Biochemist: The target is a bacterial HTH arsR-type domain-containing protein, with this sequence: MNRDELLVKIFKALGHPIRFKIIKYLLDGPKCVCVLNQDIEFSQSNLSQHLRILKEAGIVESEKVGLNIHYRLADEQVKNLIHIVQNIIENKLKRYEEE

The starting binder is: MSKYEEISKILEEVLKENEIELPPEVLELIIKVIEIYGNLSFDSVYEYYEKSFAGLEGESEKFLEDIQIAFFILLKRWRNQ

The two are predicted to dock like this:
């Protein structure tokens, strides 16, 4: 897979409502799959597939902790990416409010 | 329909939706723990989950993840009935 394909894979992985929500849950640290499963939207979706897509794109990593599987962001720069996108949207919303 | 059968039916849906296959003895243990303890606080159910599945700590990451997804999604759906 060439460099551009790897970069596109990251954006494709983030470009889904459920997967974006998973990333937001992980912003403040690792989460046990047991805790993630308590979210109503995750409990109504194919969470396994979403986690696999994020992991294959290199955005998250899993770790076995006793009986439990924890997920974490693979790179701290994912947090920065999310914050940049959030700021872009906030700036757009602020302009609408000033009109 | 019995409580066990209701829980089992939800579990079948969860397994299909998440593309999970687990041994029958594991599936039965999942159902029994939720049948007996599923209406307790989350922290209490979590403790019984750990005690009931303690013998499986040595299993693969995939096997444990499949159990966690099956158990805790089932718990969430059962409690929302």
């Amino acid at each position: 897979m060439n460099r551009d394909e790897l970069l596109v894979k990251i954006f494709k992985a983030l470009g889904h409502p459920i997967r974006f929500k998973i990333i937001k849950y992980l912003l403040d640290g690792p989460k046990c799959v047991c805790v993630l499963n308590q979210d109503i939207e995750f409990s109504q979706s194919n969470l396994s597939q979403h986690l696999r897509i994020l992991k294959e794109a290199g955005i998250v990593e899993s770790e076995k902790v006793g009986l439990n599987i924890h997920y974490r962001l693979a790179d701290e720069q994912v947090k920065n990416l999310i914050h940049i996108v959030q700021n872009i949207i906030e700036n757009k919303l602020k302009r609408y409010e000033e009109e | 329909m019995s409580k066990y059968e209701e829980i089992s039916k939800i579990l079948e849906e969860v397994l299909k939706e998440n593309e999970i296959e687990l041994p029958p003895e594991v599936l039965e243990l999942i159902i029994k723990v939720i049948e007996i303890y599923g209406n307790l606080s989350f922290d209490s159910v979590y403790e019984y989950y750990e005690k009931s599945f303690a013998g499986l700590e040595g299993e693969s990451e995939k096997f444990l993840e499949d159990i966690q997804i099956a158990f805790f999604i089932l718990l969430k759906r059962w409690r929302n009935q």

Structural biologist: All the structures and outcomes we discuss are computed, with nothing measured at the bench.

Biochemist: The first trial puts Asn18→Ser/Ile69→Arg into the binder. What happens?

Structural biologist: It scores far below the start, which remains the incumbent. Binder Asn18 normally hydrogen-bonds to the backbone of target Leu47 and Ser48, and binder Ile69 rests against Ser48. The variant cannot be placed reliably, so neither substitution can be singled out.

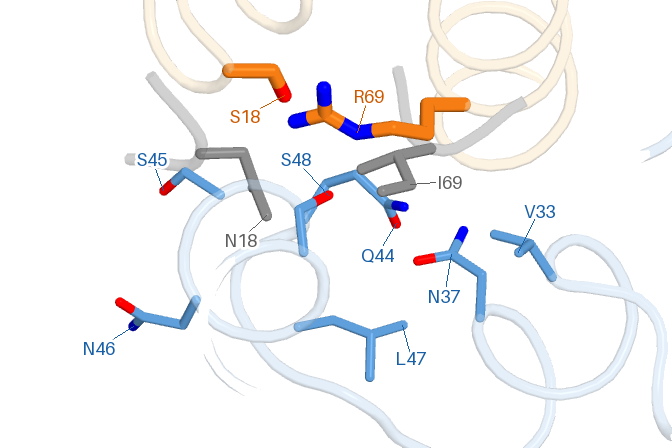
Asn18→Ser/Ile69→Arg near target Leu47 and Ser48, with old side chains gray, new ones orange and target residues blue. Only one of the repeated predictions is pictured each time, with dashes for its possible hydrogen bonds; the discussion ignores those that don't recur across predictions.

Biochemist: What about Gln68→Leu/Lys76→Asn?

Structural biologist: It scores about level with the incumbent. Leu68 still touches target Asn68 and Ile69 but loses glutamine's hydrogen bonds. Asn76 adds bonds to target Ser43 and the Asn37 backbone, so gains and losses may cancel.

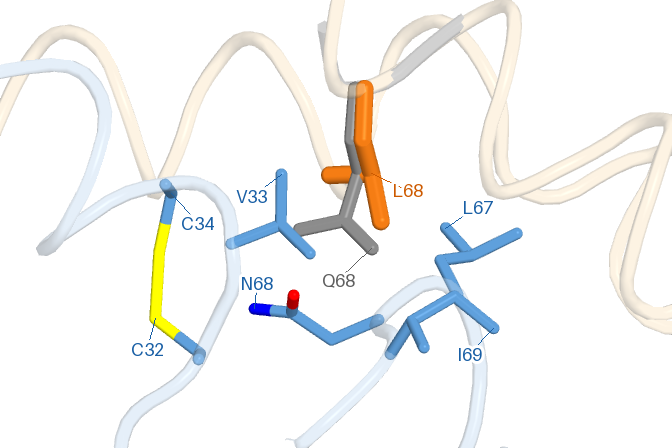
Gln68→Leu beside target Val33, Asn68 and Ile69.

Biochemist: And Asn18→Gln/Lys76→Asn?

Structural biologist: Essentially a tie in silico. Gln18 keeps the amide's bonds to the target backbone and also reaches Ser45, while Asn76 bonds as before. However, binder Leu64 and Gln68 no longer nestle against target Ile69.

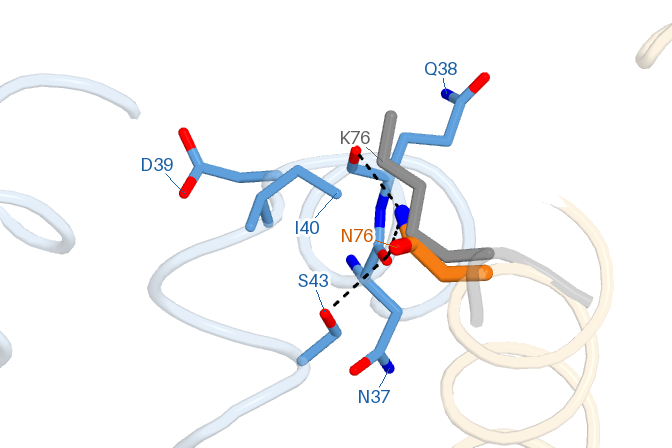
Lys76→Asn beside target Asn37, Gln38 and Ser43.

Biochemist: How does Ile7→Leu/Ile73→Ser fare?

Structural biologist: It outperforms the start in silico and becomes the incumbent. Ile73 lay against target Asn37 and Ser43, whereas Ser73 hydrogen-bonds to Asn37. A small hydroxyl plausibly suits that polar patch. Binder position 7 makes no lasting target contact, though an indirect contribution remains possible.

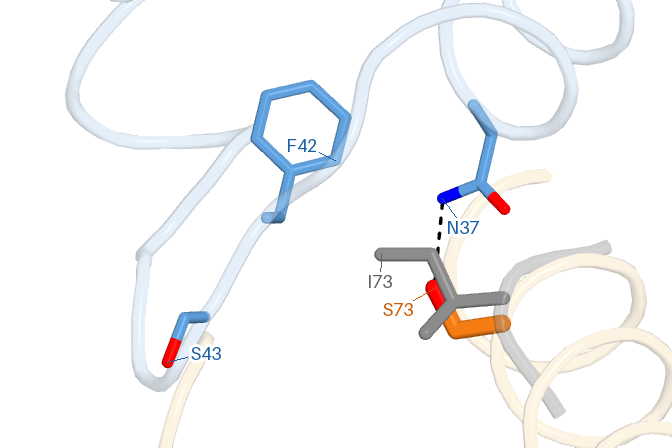
Ile73→Ser near target Asn37 and Ser43.

Biochemist: Next is Asn18→Leu/Phe42→Asn.

Structural biologist: That scores below the incumbent. Leu18 touches target Asn46, but its side chain cannot hydrogen-bond to the neighbouring backbone. Asn42 gives up the ring's contact with target Gln38. Either loss could matter.

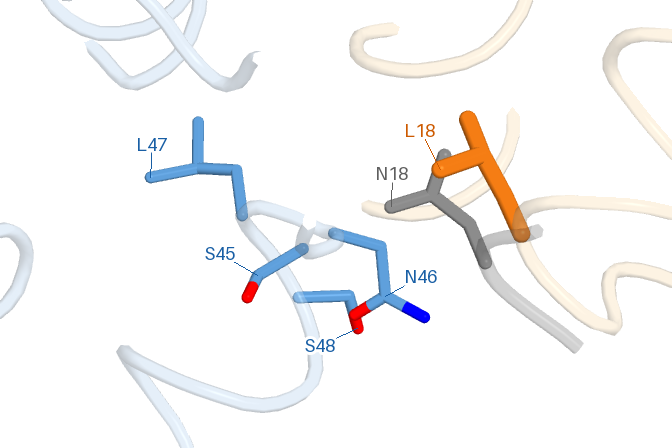
Asn18→Leu beside target Asn46, Leu47 and Ser48.

Biochemist: What does Glu65→Phe/Gln68→Tyr do?

Structural biologist: It underperforms heavily in silico, with no dependable binding arrangement. In the incumbent, Glu65 hydrogen-bonds to target Tyr71, and Gln68 to the backbone of target Ile69. Two aromatic rings may sacrifice those bonds and crowd the site.

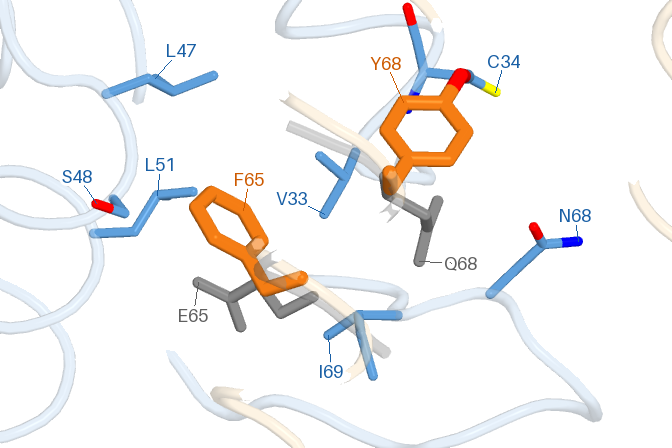
Glu65→Phe/Gln68→Tyr near target Val33, Asn68 and Ile69.

Biochemist: And Glu61→Lys/Ser73→Ile?

Structural biologist: It scores far below the incumbent, and its placement is uncertain. Glu61 had a salt bridge to target Lys55, which a lysine might instead repel. Restoring Ile73 also removes the hydroxyl that bonded to target Asn37.

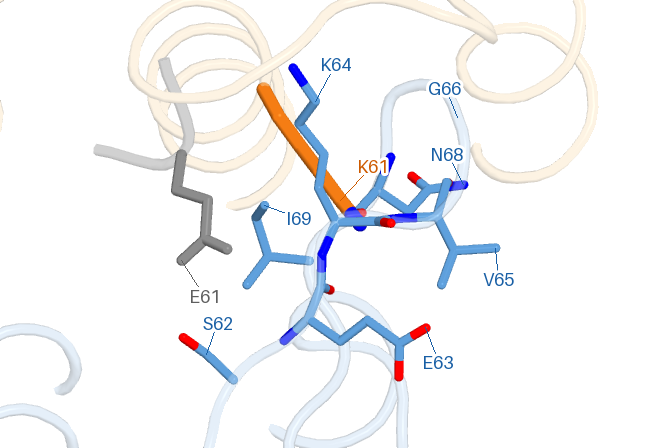
Glu61→Lys, overlaid on the earlier design's pose, near target Ser62, Lys64 and Ile69.

Biochemist: What comes of Glu17→Asp/Glu57→Ile?

Structural biologist: Little changes in silico, so the incumbent stays. These positions bond to target Asn46 and Lys64, respectively, through their own backbones. Both bonds survive, which probably explains the tolerance.

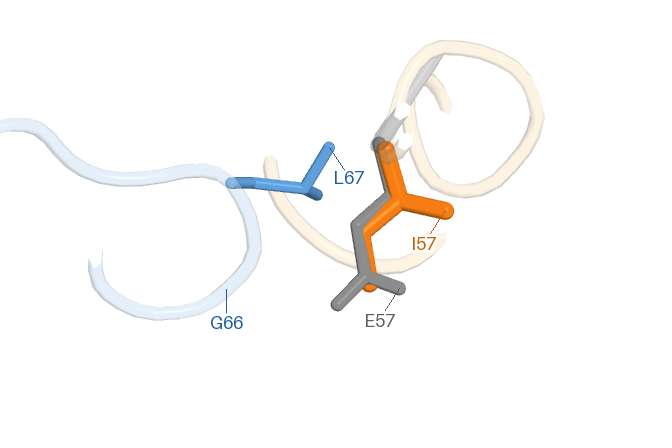
Glu57→Ile beside target Gly66 and Leu67.

Biochemist: How about Asn18→His/Gln68→Arg?

Structural biologist: This pair underperforms by a wide margin in silico and yields no trustworthy complex. Both original amides hydrogen-bond to the target backbone, and the larger replacements may not reproduce that geometry.

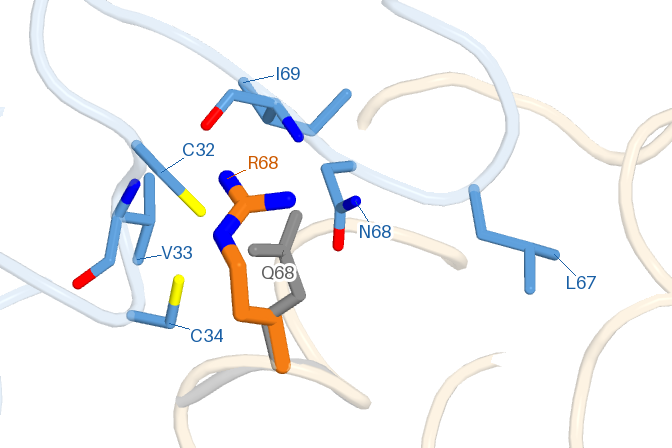
Gln68→Arg, overlaid on the earlier design's pose, near target Val33, Asn68 and Ile69.

Biochemist: And Phe42→Ile/Glu57→Asp?

Structural biologist: It roughly matches the incumbent in silico and is not kept. Ile42 only grazes target Gln38, where phenylalanine sat closely, so that contact seems dispensable here. Asp57 retains the backbone bond to target Lys64.

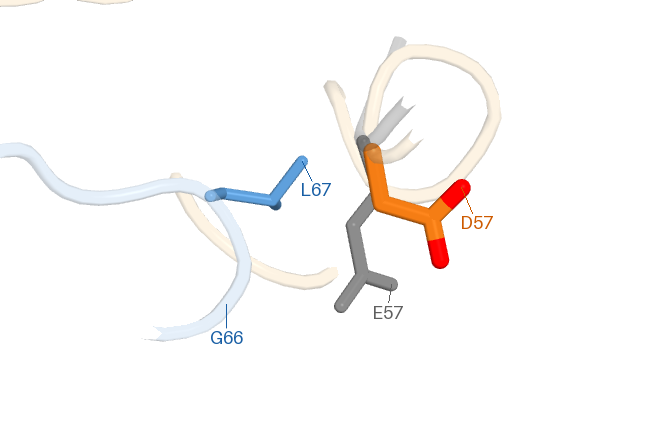
Glu57→Asp beside target Gly66 and Leu67.

Biochemist: The next trial is Glu57→Tyr/Lys76→Leu.

Structural biologist: It scores below the incumbent. Tyr57 preserves its backbone bond, but Leu76 trades hydrogen bonds to the backbone of target Asn37 and Ile40 for nonpolar contact with Gln38, Ile40 and Ser43. Losing that donor is the likelier cause.

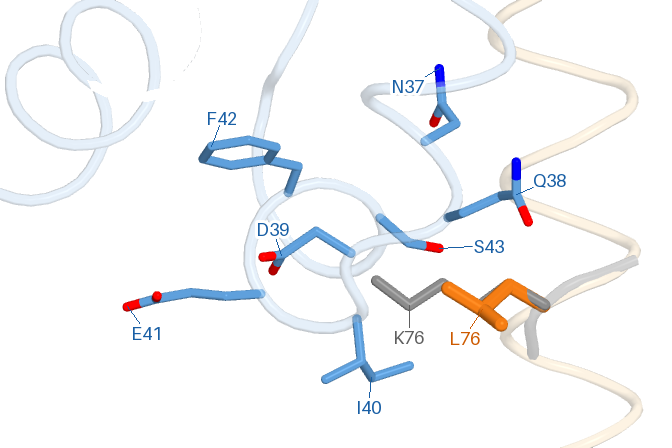
Lys76→Leu near target Asn37, Gln38, Ile40 and Ser43.

Biochemist: What about Asn18→Gln/Leu64→Asp?

Structural biologist: It falls far below the incumbent in silico, without settling convincingly on the target. Gln18 was tolerated earlier, so suspicion falls on Asp64. Leucine there lies among target Lys64, Leu67 and Ile69, a largely greasy setting where burying a carboxylate should be costly.

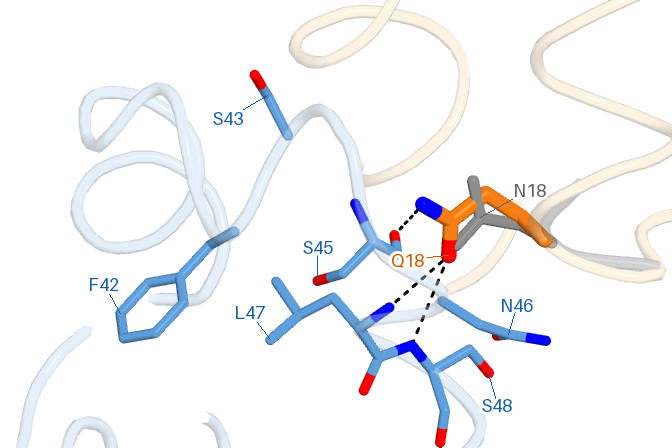
Asn18→Gln near target Ser45, Asn46, Leu47 and Ser48.

Biochemist: And Tyr46→Lys/Glu50→Leu?

Structural biologist: It scores above the incumbent and replaces it. Lys46 keeps contact with target Cys34 but loses tyrosine's bond to Asn68. Leu50 touches target Leu67, as glutamate did. Binder Phe42 now reaches Cys34 too, but the contacts do not clearly explain the gain.

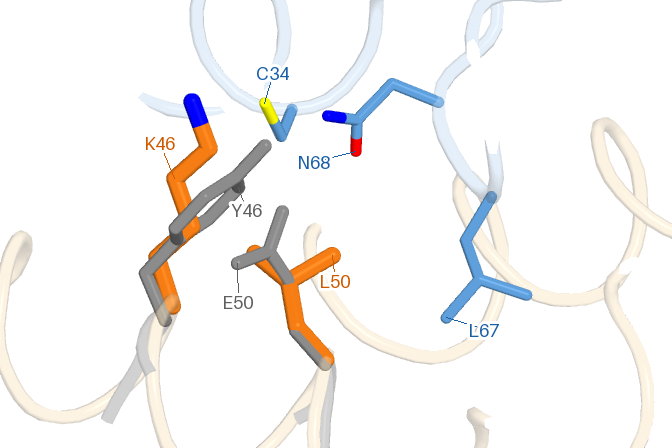
Tyr46→Lys/Glu50→Leu beside target Cys34, Leu67 and Asn68.

Biochemist: How does Glu57→Asn/Gln68→Trp compare?

Structural biologist: It greatly underperforms in silico, leaving its docking unresolved. Binder position 57 has accepted varied side chains, so tryptophan probably fits poorly where Gln68 meets target Val33, Cys34 and Asn68.

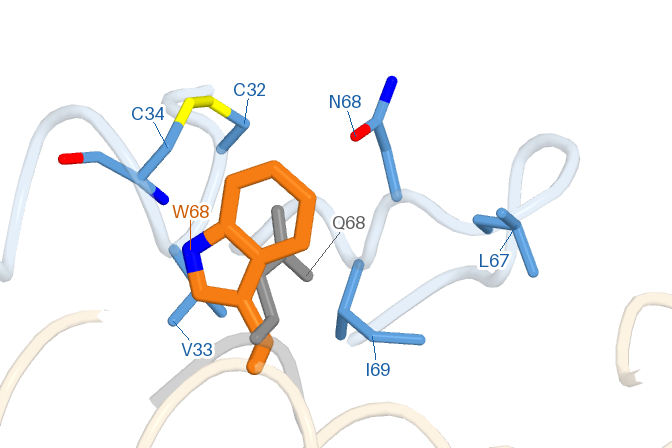
Gln68→Trp near target Val33, Cys34 and Asn68.

Biochemist: What happens with Lys46→Ala/Glu61→Phe?

Structural biologist: The pair scores below the incumbent. Ala46 loses steady contact with target Cys34. Phe61 leans on target Ser62 and Ile69 but forfeits the hydrogen bond to Ser62 and the salt bridge to Lys55. Binder Leu64 also loses hydrophobic contacts, so several causes are plausible.

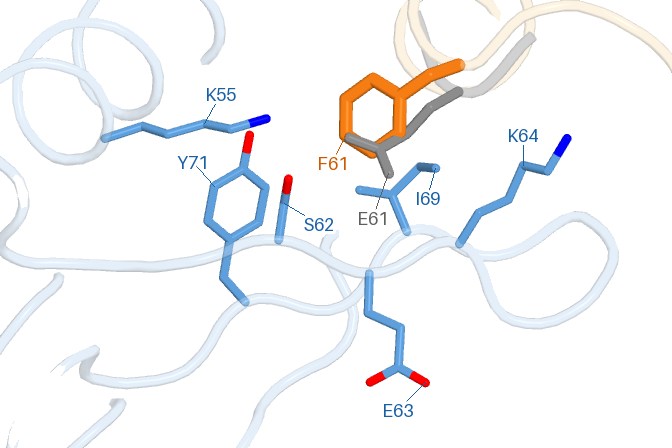
Glu61→Phe near target Lys55, Ser62 and Ile69.

Biochemist: And Leu50→Glu/Lys76→Asn?

Structural biologist: It outperforms the incumbent in silico, and both substitutions carry forward. Restored Glu50 still touches target Leu67 and now bonds to Asn68. Asn76 keeps lysine's bond to the target Gln38 backbone, adding bonds to Ser43 and the Asn37 backbone. Both may help, though Asn76 only tied in its earlier pairings.

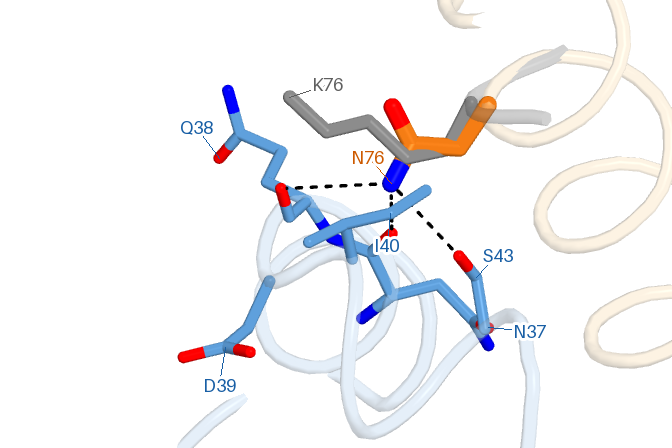
Lys76→Asn near target Asn37, Gln38 and Ser43.

Biochemist: What about Lys46→Asn/Ala54→Trp?

Structural biologist: It scores far below the incumbent. Asn46 only brushes target Cys34, where lysine made firmer contact, and Trp54 hardly meets target Leu67, much like alanine. These small changes leave so large a drop unexplained.

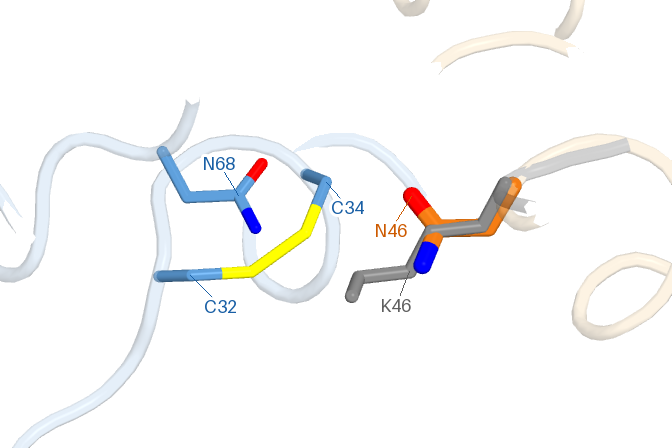
Lys46→Asn beside target Cys32, Cys34 and Asn68.

Biochemist: And Ala54→Met/Gln68→Trp?

Structural biologist: It underperforms severely in silico. Met54 stays at the margin of the interface. Trp68 bonds to the backbone of target Leu67 instead of Ile69, and binder Leu64 loses contact with that isoleucine, suggesting that the bulky ring disturbs its neighbours.

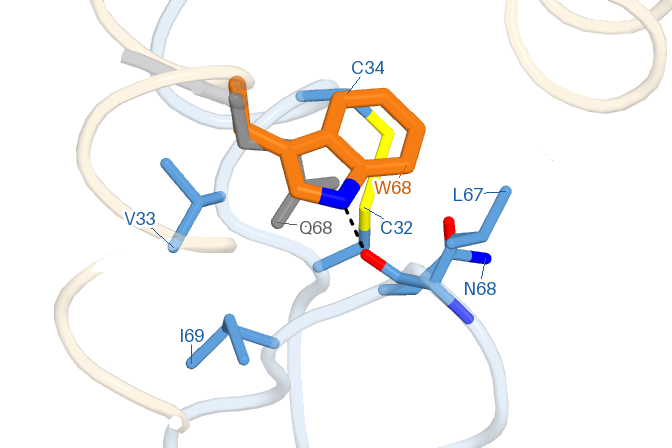
Gln68→Trp beside target Cys34, Leu67, Asn68 and Ile69.

Biochemist: Which design comes out best overall?

Structural biologist: The one carrying Ile7→Leu/Tyr46→Lys/Ile73→Ser/Lys76→Asn. It scores far above the start and has a confidently predicted interface. Its sequence is: MSKYEELSKILEEVLKENEIELPPEVLELIIKVIEIYGNLSFDSVKEYYEKSFAGLEGESEKFLEDIQIAFFSLLNRWRNQ

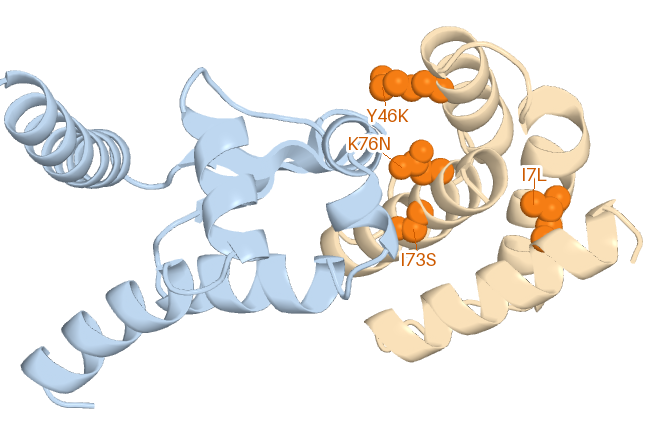
The final complex, with the target pale blue, the binder pale orange and side chains that differ from the start as orange spheres.

Biochemist: So what does this target want from a binder?

Structural biologist: The predictions favor an interface carried mainly by the binder's fourth helix, although paired substitutions make each preference an inference. Hydrophobic Leu64 covers target Leu67 and Ile69, while Gln68 bonds to the target backbone. Glu61 and Glu65 bond to target Ser62 and Tyr71, and compact polar residues at binder positions 73 and 76 suit target Asn37 and Ser43.

Elsewhere on the binder, they favor an amide at 18 and a side chain at 46 long enough to reach target Cys34. Position 57 can vary, probably because it bonds through its backbone. They disfavor aromatics or arginine at 68, a carboxylate at 64, losing the acid at 61, and leucine in place of the hydrogen-bonding side chains at 18 and 76.